Client: The target is an HPr domain-containing protein from Spirochaetota: MVHANVEVRNFAGIHVRPSGLIIQAAGGYPGKISVEGKGMVTDLTNVMGLIAMGLYQGDHVRISVDGPGEDEMLSTLTDLFGKNFDFPPRGE

The starting design is a 72-residue minibinder: SEREEEILLKGPGSEKYKRSVFIVVKMRLKEARREGDKRKIKMLEKVLNALKKGTFTRSIAREFARFLLANF

How does it sit?

Consultant: The structures here are predicted, and the binding verdicts are computed from them, not measured. Binder Leu8, Tyr17, Ser20, Val21, Phe64 and Leu68 surround target Met48, while binder Val24 rests on target Ile51 and Ala52. Binder Glu4 and Lys16 form salt bridges with target Arg17 and Asp43, respectively.

Client: The first round swaps that valine. Is V24W deleterious to binding?

Consultant: Yes, severely so in the prediction, and no reliable pose emerges. Tryptophan is probably too bulky there.

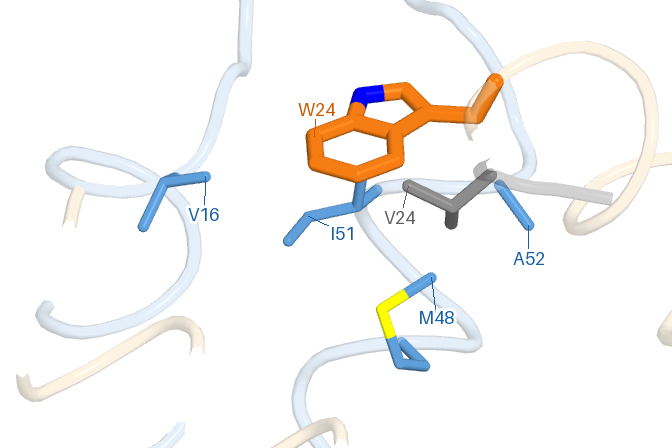
V24W near target Met48, Ile51 and Ala52, with the old side chain gray, the new one orange and target residues blue. Throughout, dashed lines are the polar contacts of just the one model drawn; the text counts only contacts that most of the models share.

Client: Binder Leu8 touches target Val16, Val47 and Met48, and binder Phe72 grazes target His15 and Val16. True or false: with L8F/F72Y, binding falls below the running best.

Consultant: False; predicted binding improves, and both swaps are kept. Phe8 meets target Val16, Val47 and Ile51, while Tyr72 lies against target Val16 and makes a backbone hydrogen bond with target His15. Fuller packing or the new bond could be responsible, so neither swap gets sole credit.

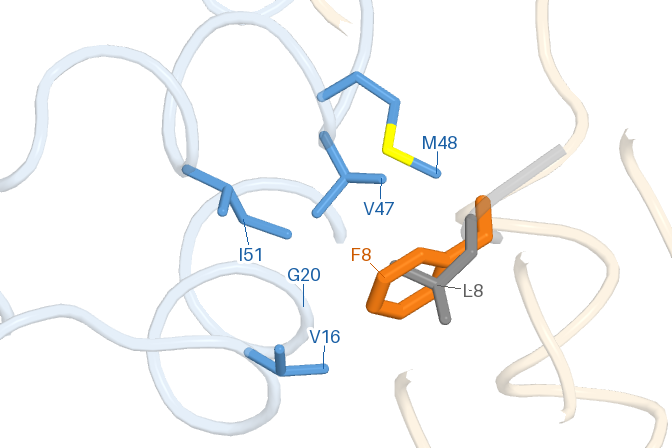
L8F near target Val16, Val47 and Ile51.

Client: Does F8M, replacing that ring against target Val16, Val47 and Ile51, outperform the running best?

Consultant: No, it is predicted to underperform badly, with no dependable pose. Flexible methionine may be a poor substitute for a broad, rigid ring.

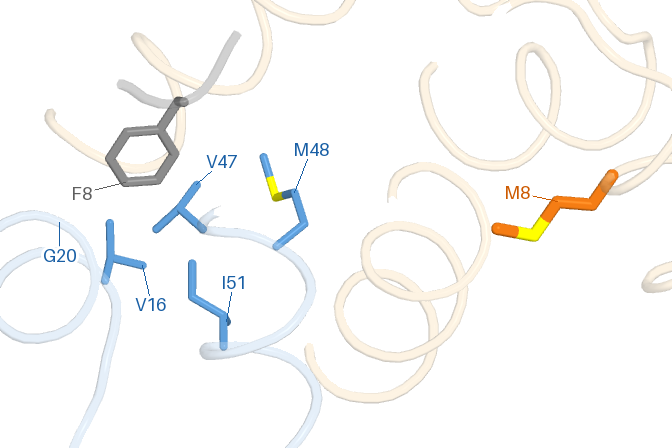
F8M laid onto the earlier pose, near target Val16, Val47 and Ile51.

Client: Binder Glu4 pairs with target Arg17. Is E4K deleterious?

Consultant: Yes, predicted binding drops sharply, and the placement becomes uncertain. The swap likely turns attraction to the arginine into repulsion.

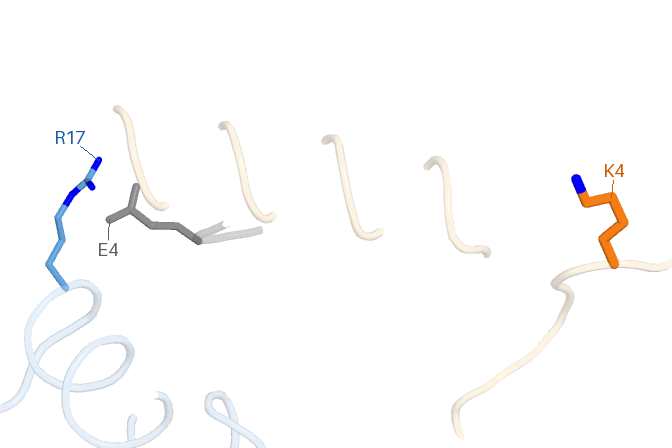
E4K laid onto the earlier pose, beside target Arg17.

Client: Binder Val21 touches target Met48. True or false: V21K weakens binding.

Consultant: True, it is predicted to bind far less well, without a convincing pose. Burying a charge beside methionine is probably costly.

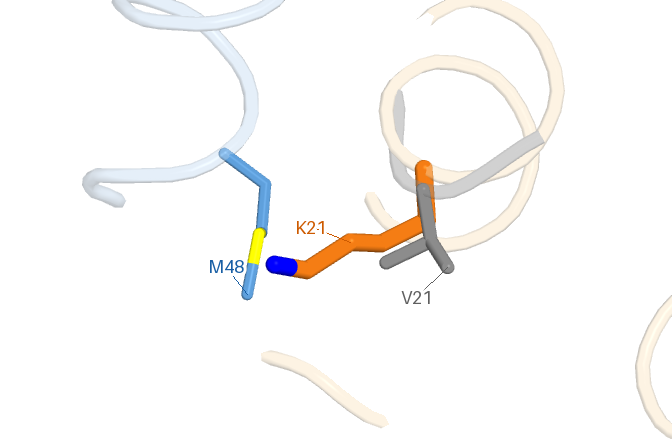
V21K laid onto the earlier pose, beside target Met48.

Client: Binder Phe8 and Tyr72 both cover target Val16, and the tyrosine bonds to target His15. Does F8V/Y72E outperform the running best?

Consultant: No, it falls far behind in the prediction and finds no trustworthy pose. Losing two rings plausibly strips away packing, though their effects can't be separated.

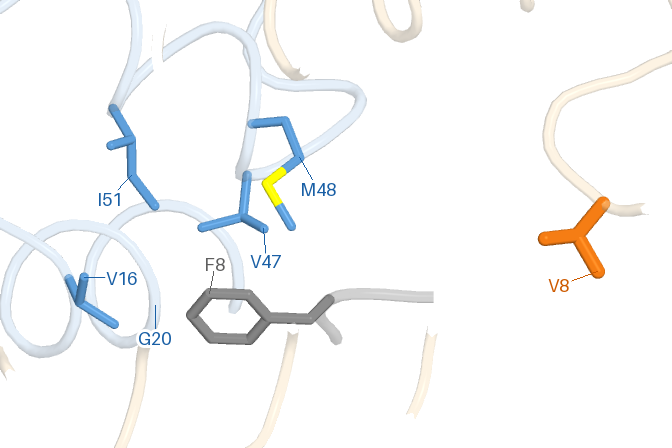
F8V laid onto the earlier pose, near target Val16, Val47 and Ile51.

Client: Binder Pro12, in a loop, began against target Asn46 but now has no consistent contact. Is P12S deleterious?

Consultant: No, it is predicted to be advantageous and joins the running best. Ser12 has no regular partner either, but binder Phe8 gains contact with target Gly20, and binder Lys16 hydrogen-bonds to target Thr45. A more flexible loop may let the neighbouring helices settle.

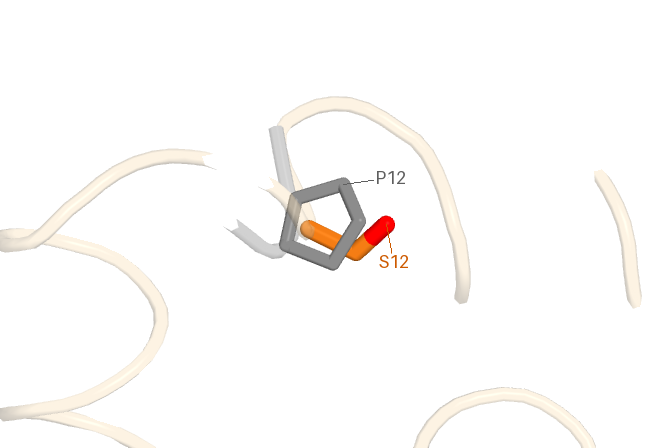
P12S, with no target residue close enough to draw.

Client: Binder Phe8 now sits against target Val16, Gly20 and Val47. True or false: F8D binds less well.

Consultant: True, by a wide predicted margin, with no clear pose. Aspartate removes the ring and brings charge to a nonpolar patch, both probably unfavorable.

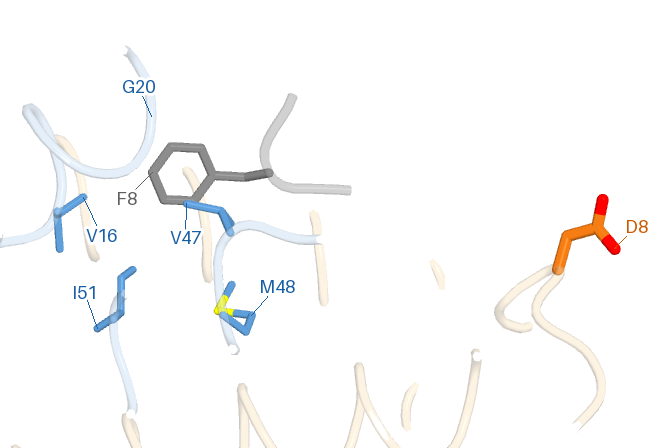
F8D laid onto the earlier pose, near target Val16, Gly20 and Val47.

Client: Binder Arg58, in the fourth helix, has no lasting target contact. Does R58K outperform the running best?

Consultant: No, they are predicted to perform alike, so arginine stays. Lysine also sits off the interface and keeps the charge, which may explain the tie, although binder Lys16 loses its bond to target Thr45.

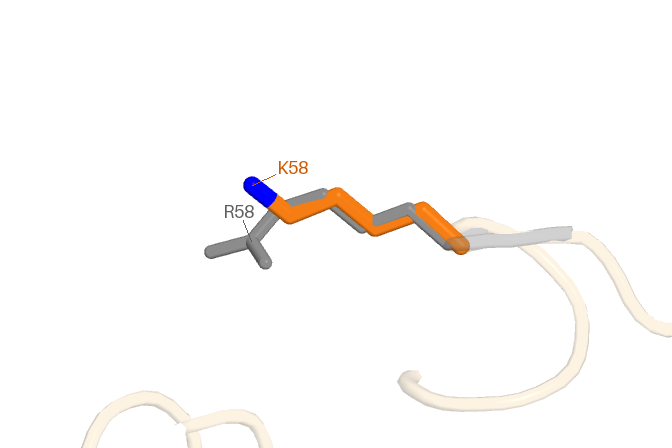
R58K, with no target residue close enough to draw.

Client: Binder Ser1 has no regular partner, while Phe8 covers target Val16, Gly20 and Val47. Is S1M/F8L deleterious?

Consultant: Yes, the predicted loss is large. Met1 stays unengaged, Leu8 touches target Val16, Val47 and Met48, and the bond to target Thr45 goes. The other swaps at position 8 make the missing ring the likelier cause, but this pair doesn't isolate it.

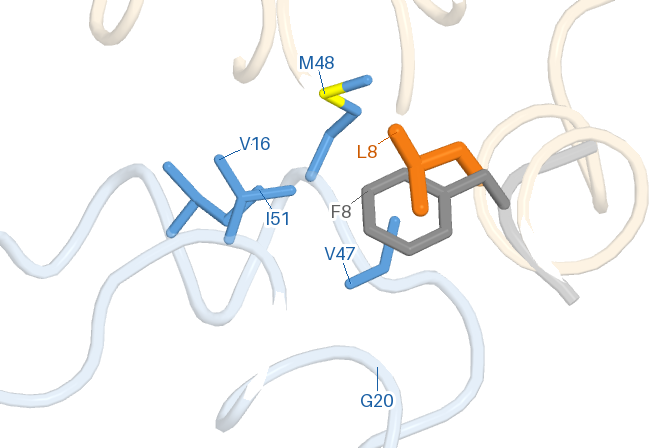
F8L near target Val16, Gly20, Val47 and Met48.

Client: Binder Val24 still rests on target Ile51 and Ala52. True or false: V24W weakens this running best.

Consultant: True, predicted binding is weaker. This time tryptophan has a pose and also reaches target Met48, but binder Lys16, Ile23 and Leu68 lose their contacts with target Thr45, Ala52 and Met48, respectively. Its bulk seems to push other residues away.

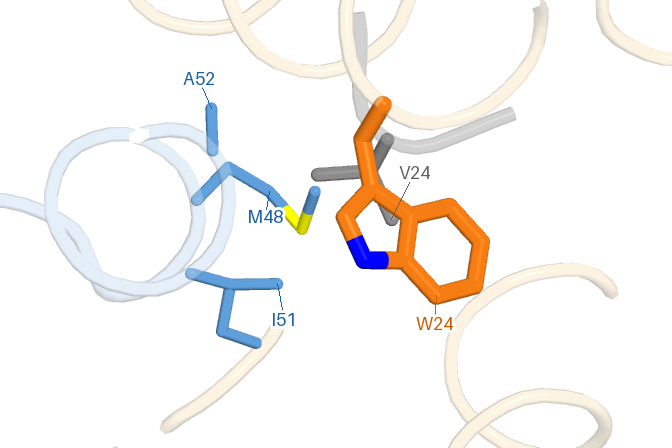
V24W beside target Met48, Ile51 and Ala52.

Client: Binder Ile23 leans on target Ala52. Does I23V outperform the running best?

Consultant: No, predicted binding is about equal, and isoleucine stays. Valine still reaches target Ala52, so the extra carbon appears dispensable.

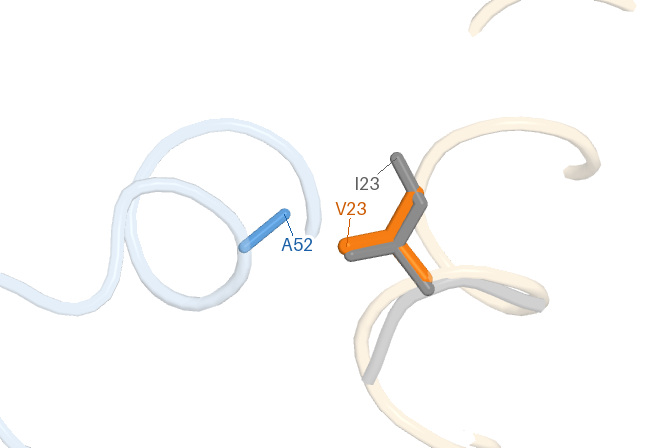
I23V beside target Ala52.

Client: Binder Ser20 lies against target Met48. Is S20L deleterious?

Consultant: Yes, strongly, according to the prediction. Leucine keeps that contact and adds target Gly49, but the bond to target Thr45 disappears. The space may suit only a small side chain.

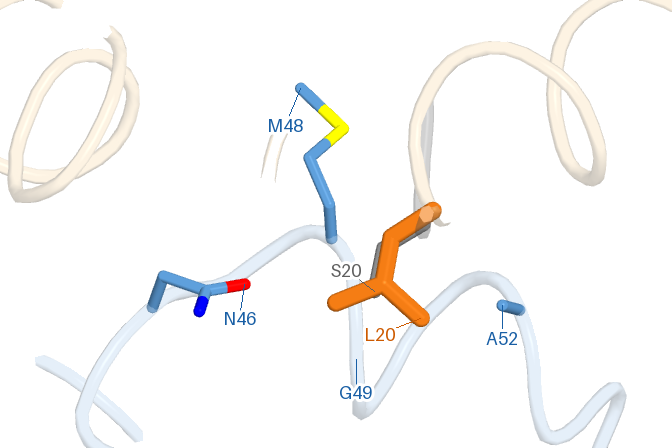
S20L near target Met48 and Gly49.

Client: True or false: S20Y, at that same spot on target Met48, binds less well than the running best.

Consultant: True, though the predicted loss is smaller than with leucine. Tyrosine touches target Asn46, Met48 and Gly49, so added contacts need not help. Both results suggest a preference for small serine, but size alone doesn't explain their order.

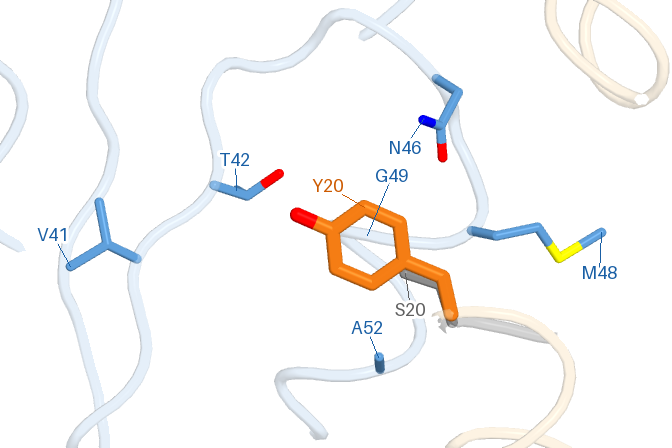
S20Y near target Asn46, Met48 and Gly49.

Client: Binder Ile7 meets target Ile23 and Gln24, and binder Lys10 skims target Gly27, Gly28, Thr45 and Asn46. Does I7E/K10L outperform the running best?

Consultant: No, it is predicted to underperform greatly. Neither new residue holds a contact. Binder Leu9 and Glu31 pick up target Val47 and Tyr56, but the salt bridge to target Arg17 breaks, and binder Phe8 and Tyr17 lose target Val16 and Asn46. Together the swaps may shift the first helix.

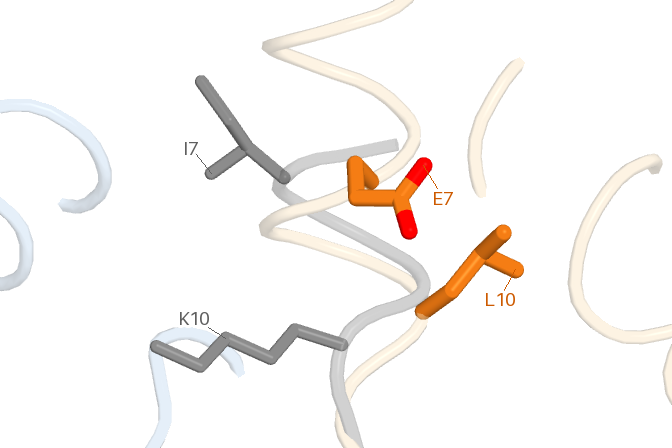
I7E/K10L with the old binder laid onto the new pose and no target residue close enough to draw.

Client: Binder Met27, in the second helix, now only brushes target Ile51. Is M27R deleterious?

Consultant: No, the prediction finds it advantageous, and it is carried forward. Arg27 hydrogen-bonds to the backbone of target Ile51 and Ala52. They lie near a helix end, where exposed carbonyl oxygens likely welcome a long, positively charged donor.

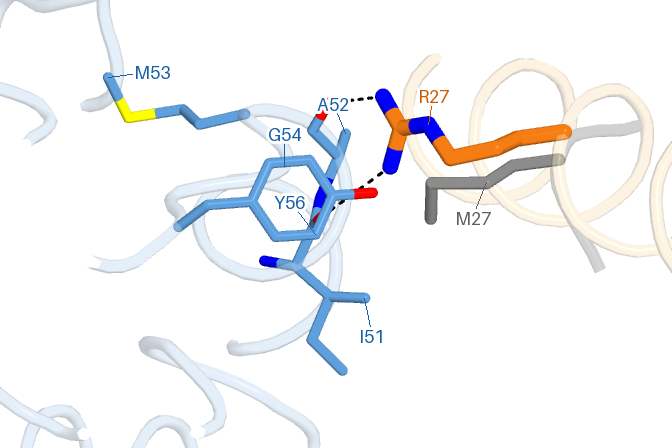
M27R near target Ile51, Ala52 and Gly54.

Client: Binder Asn71 has a glancing contact with target Arg90. True or false: N71E weakens binding.

Consultant: True, it is expected to bind less well. Glu71 forms no stable pair with that arginine, while binder Tyr72 gains packing against target His15 and Arg17. These contacts don't explain the decline.

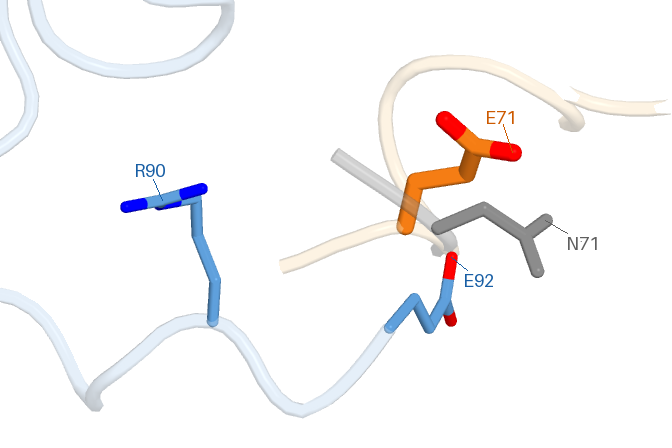
N71E near target Arg90 and Glu92.

Client: Binder Lys16 bonds to target Asp43 and Thr45, and binder Tyr17 lies on target Asn46 and Met48. Does K16R/Y17T outperform the running best?

Consultant: No, predicted binding is much poorer, and the pose is unresolved. Threonine may leave a gap, or arginine may fit the polar site badly despite keeping the charge.

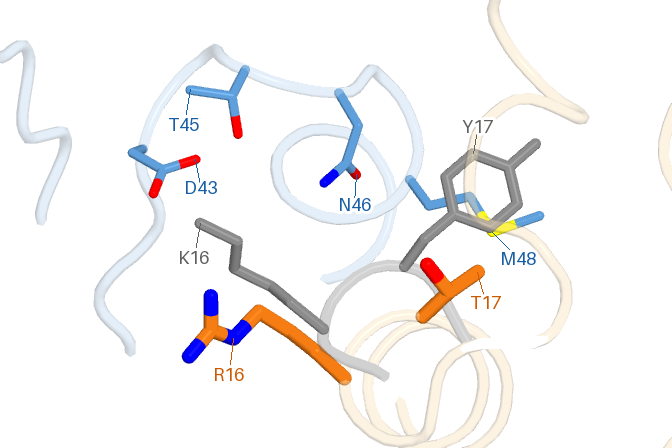
K16R/Y17T near target Asp43, Thr45, Asn46 and Met48.

Client: Is Y17H, changing only the ring on target Asn46 and Met48, deleterious?

Consultant: Yes, the predicted penalty is heavy. Histidine touches both residues, yet binder Phe8 loses target Gly20 and binder Lys16 loses target Thr45. Tyrosine's larger ring may brace the surrounding interface.

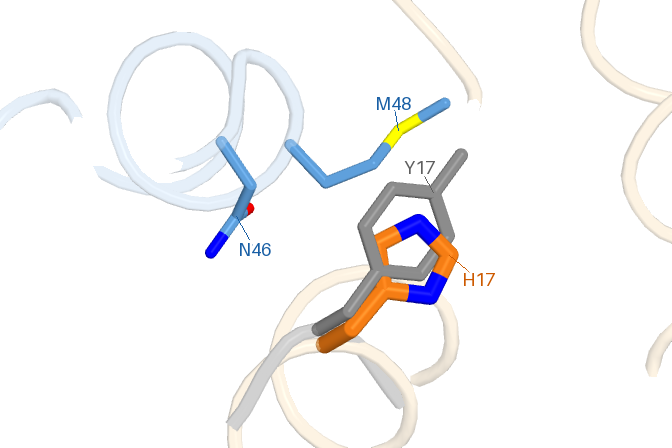
Y17H beside target Asn46 and Met48.

Client: Which design is best overall?

Consultant: The one carrying L8F/P12S/M27R/F72Y, which has a confidently modelled interface and is predicted to bind far better than the start: SEREEEIFLKGSGSEKYKRSVFIVVKRRLKEARREGDKRKIKMLEKVLNALKKGTFTRSIAREFARFLLANY

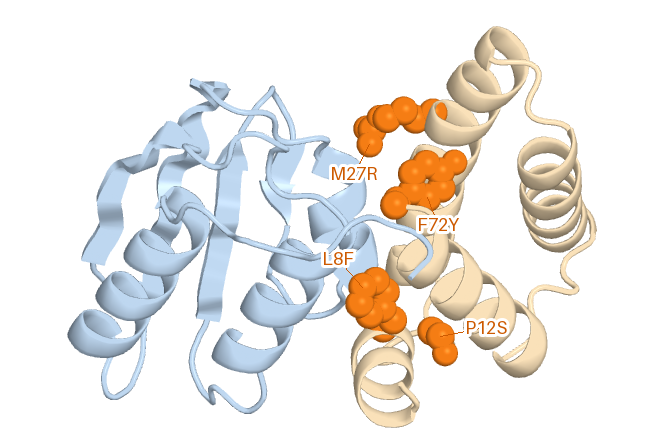
The final complex, with the target pale blue, the binder pale orange and side chains that differ from the start as orange spheres.

Client: What does this target want from a binder?

Consultant: The predictions favor a snug, mostly nonpolar core. Binder Phe8 supplies a ring over target Val16, Gly20 and Val47. Target Met48 is enclosed by the binder's aromatic Tyr17, small Ser20 and hydrophobic Val21, along with Phe64 and Leu68, while compact Val24 fits target Ile51 and Ala52.

Around that core, they favor matched polar groups: binder Glu4 for target Arg17, binder Lys16 for target Asp43 and Thr45, and binder Arg27 for the backbone of target Ile51 and Ala52. Serine is preferred to proline at binder position 12, whereas Tyr72 has support only in combination. They argue against putting charge in the core, reversing the charge at binder position 4, shrinking the rings at 8 and 17, or adding bulk at 20 and 24.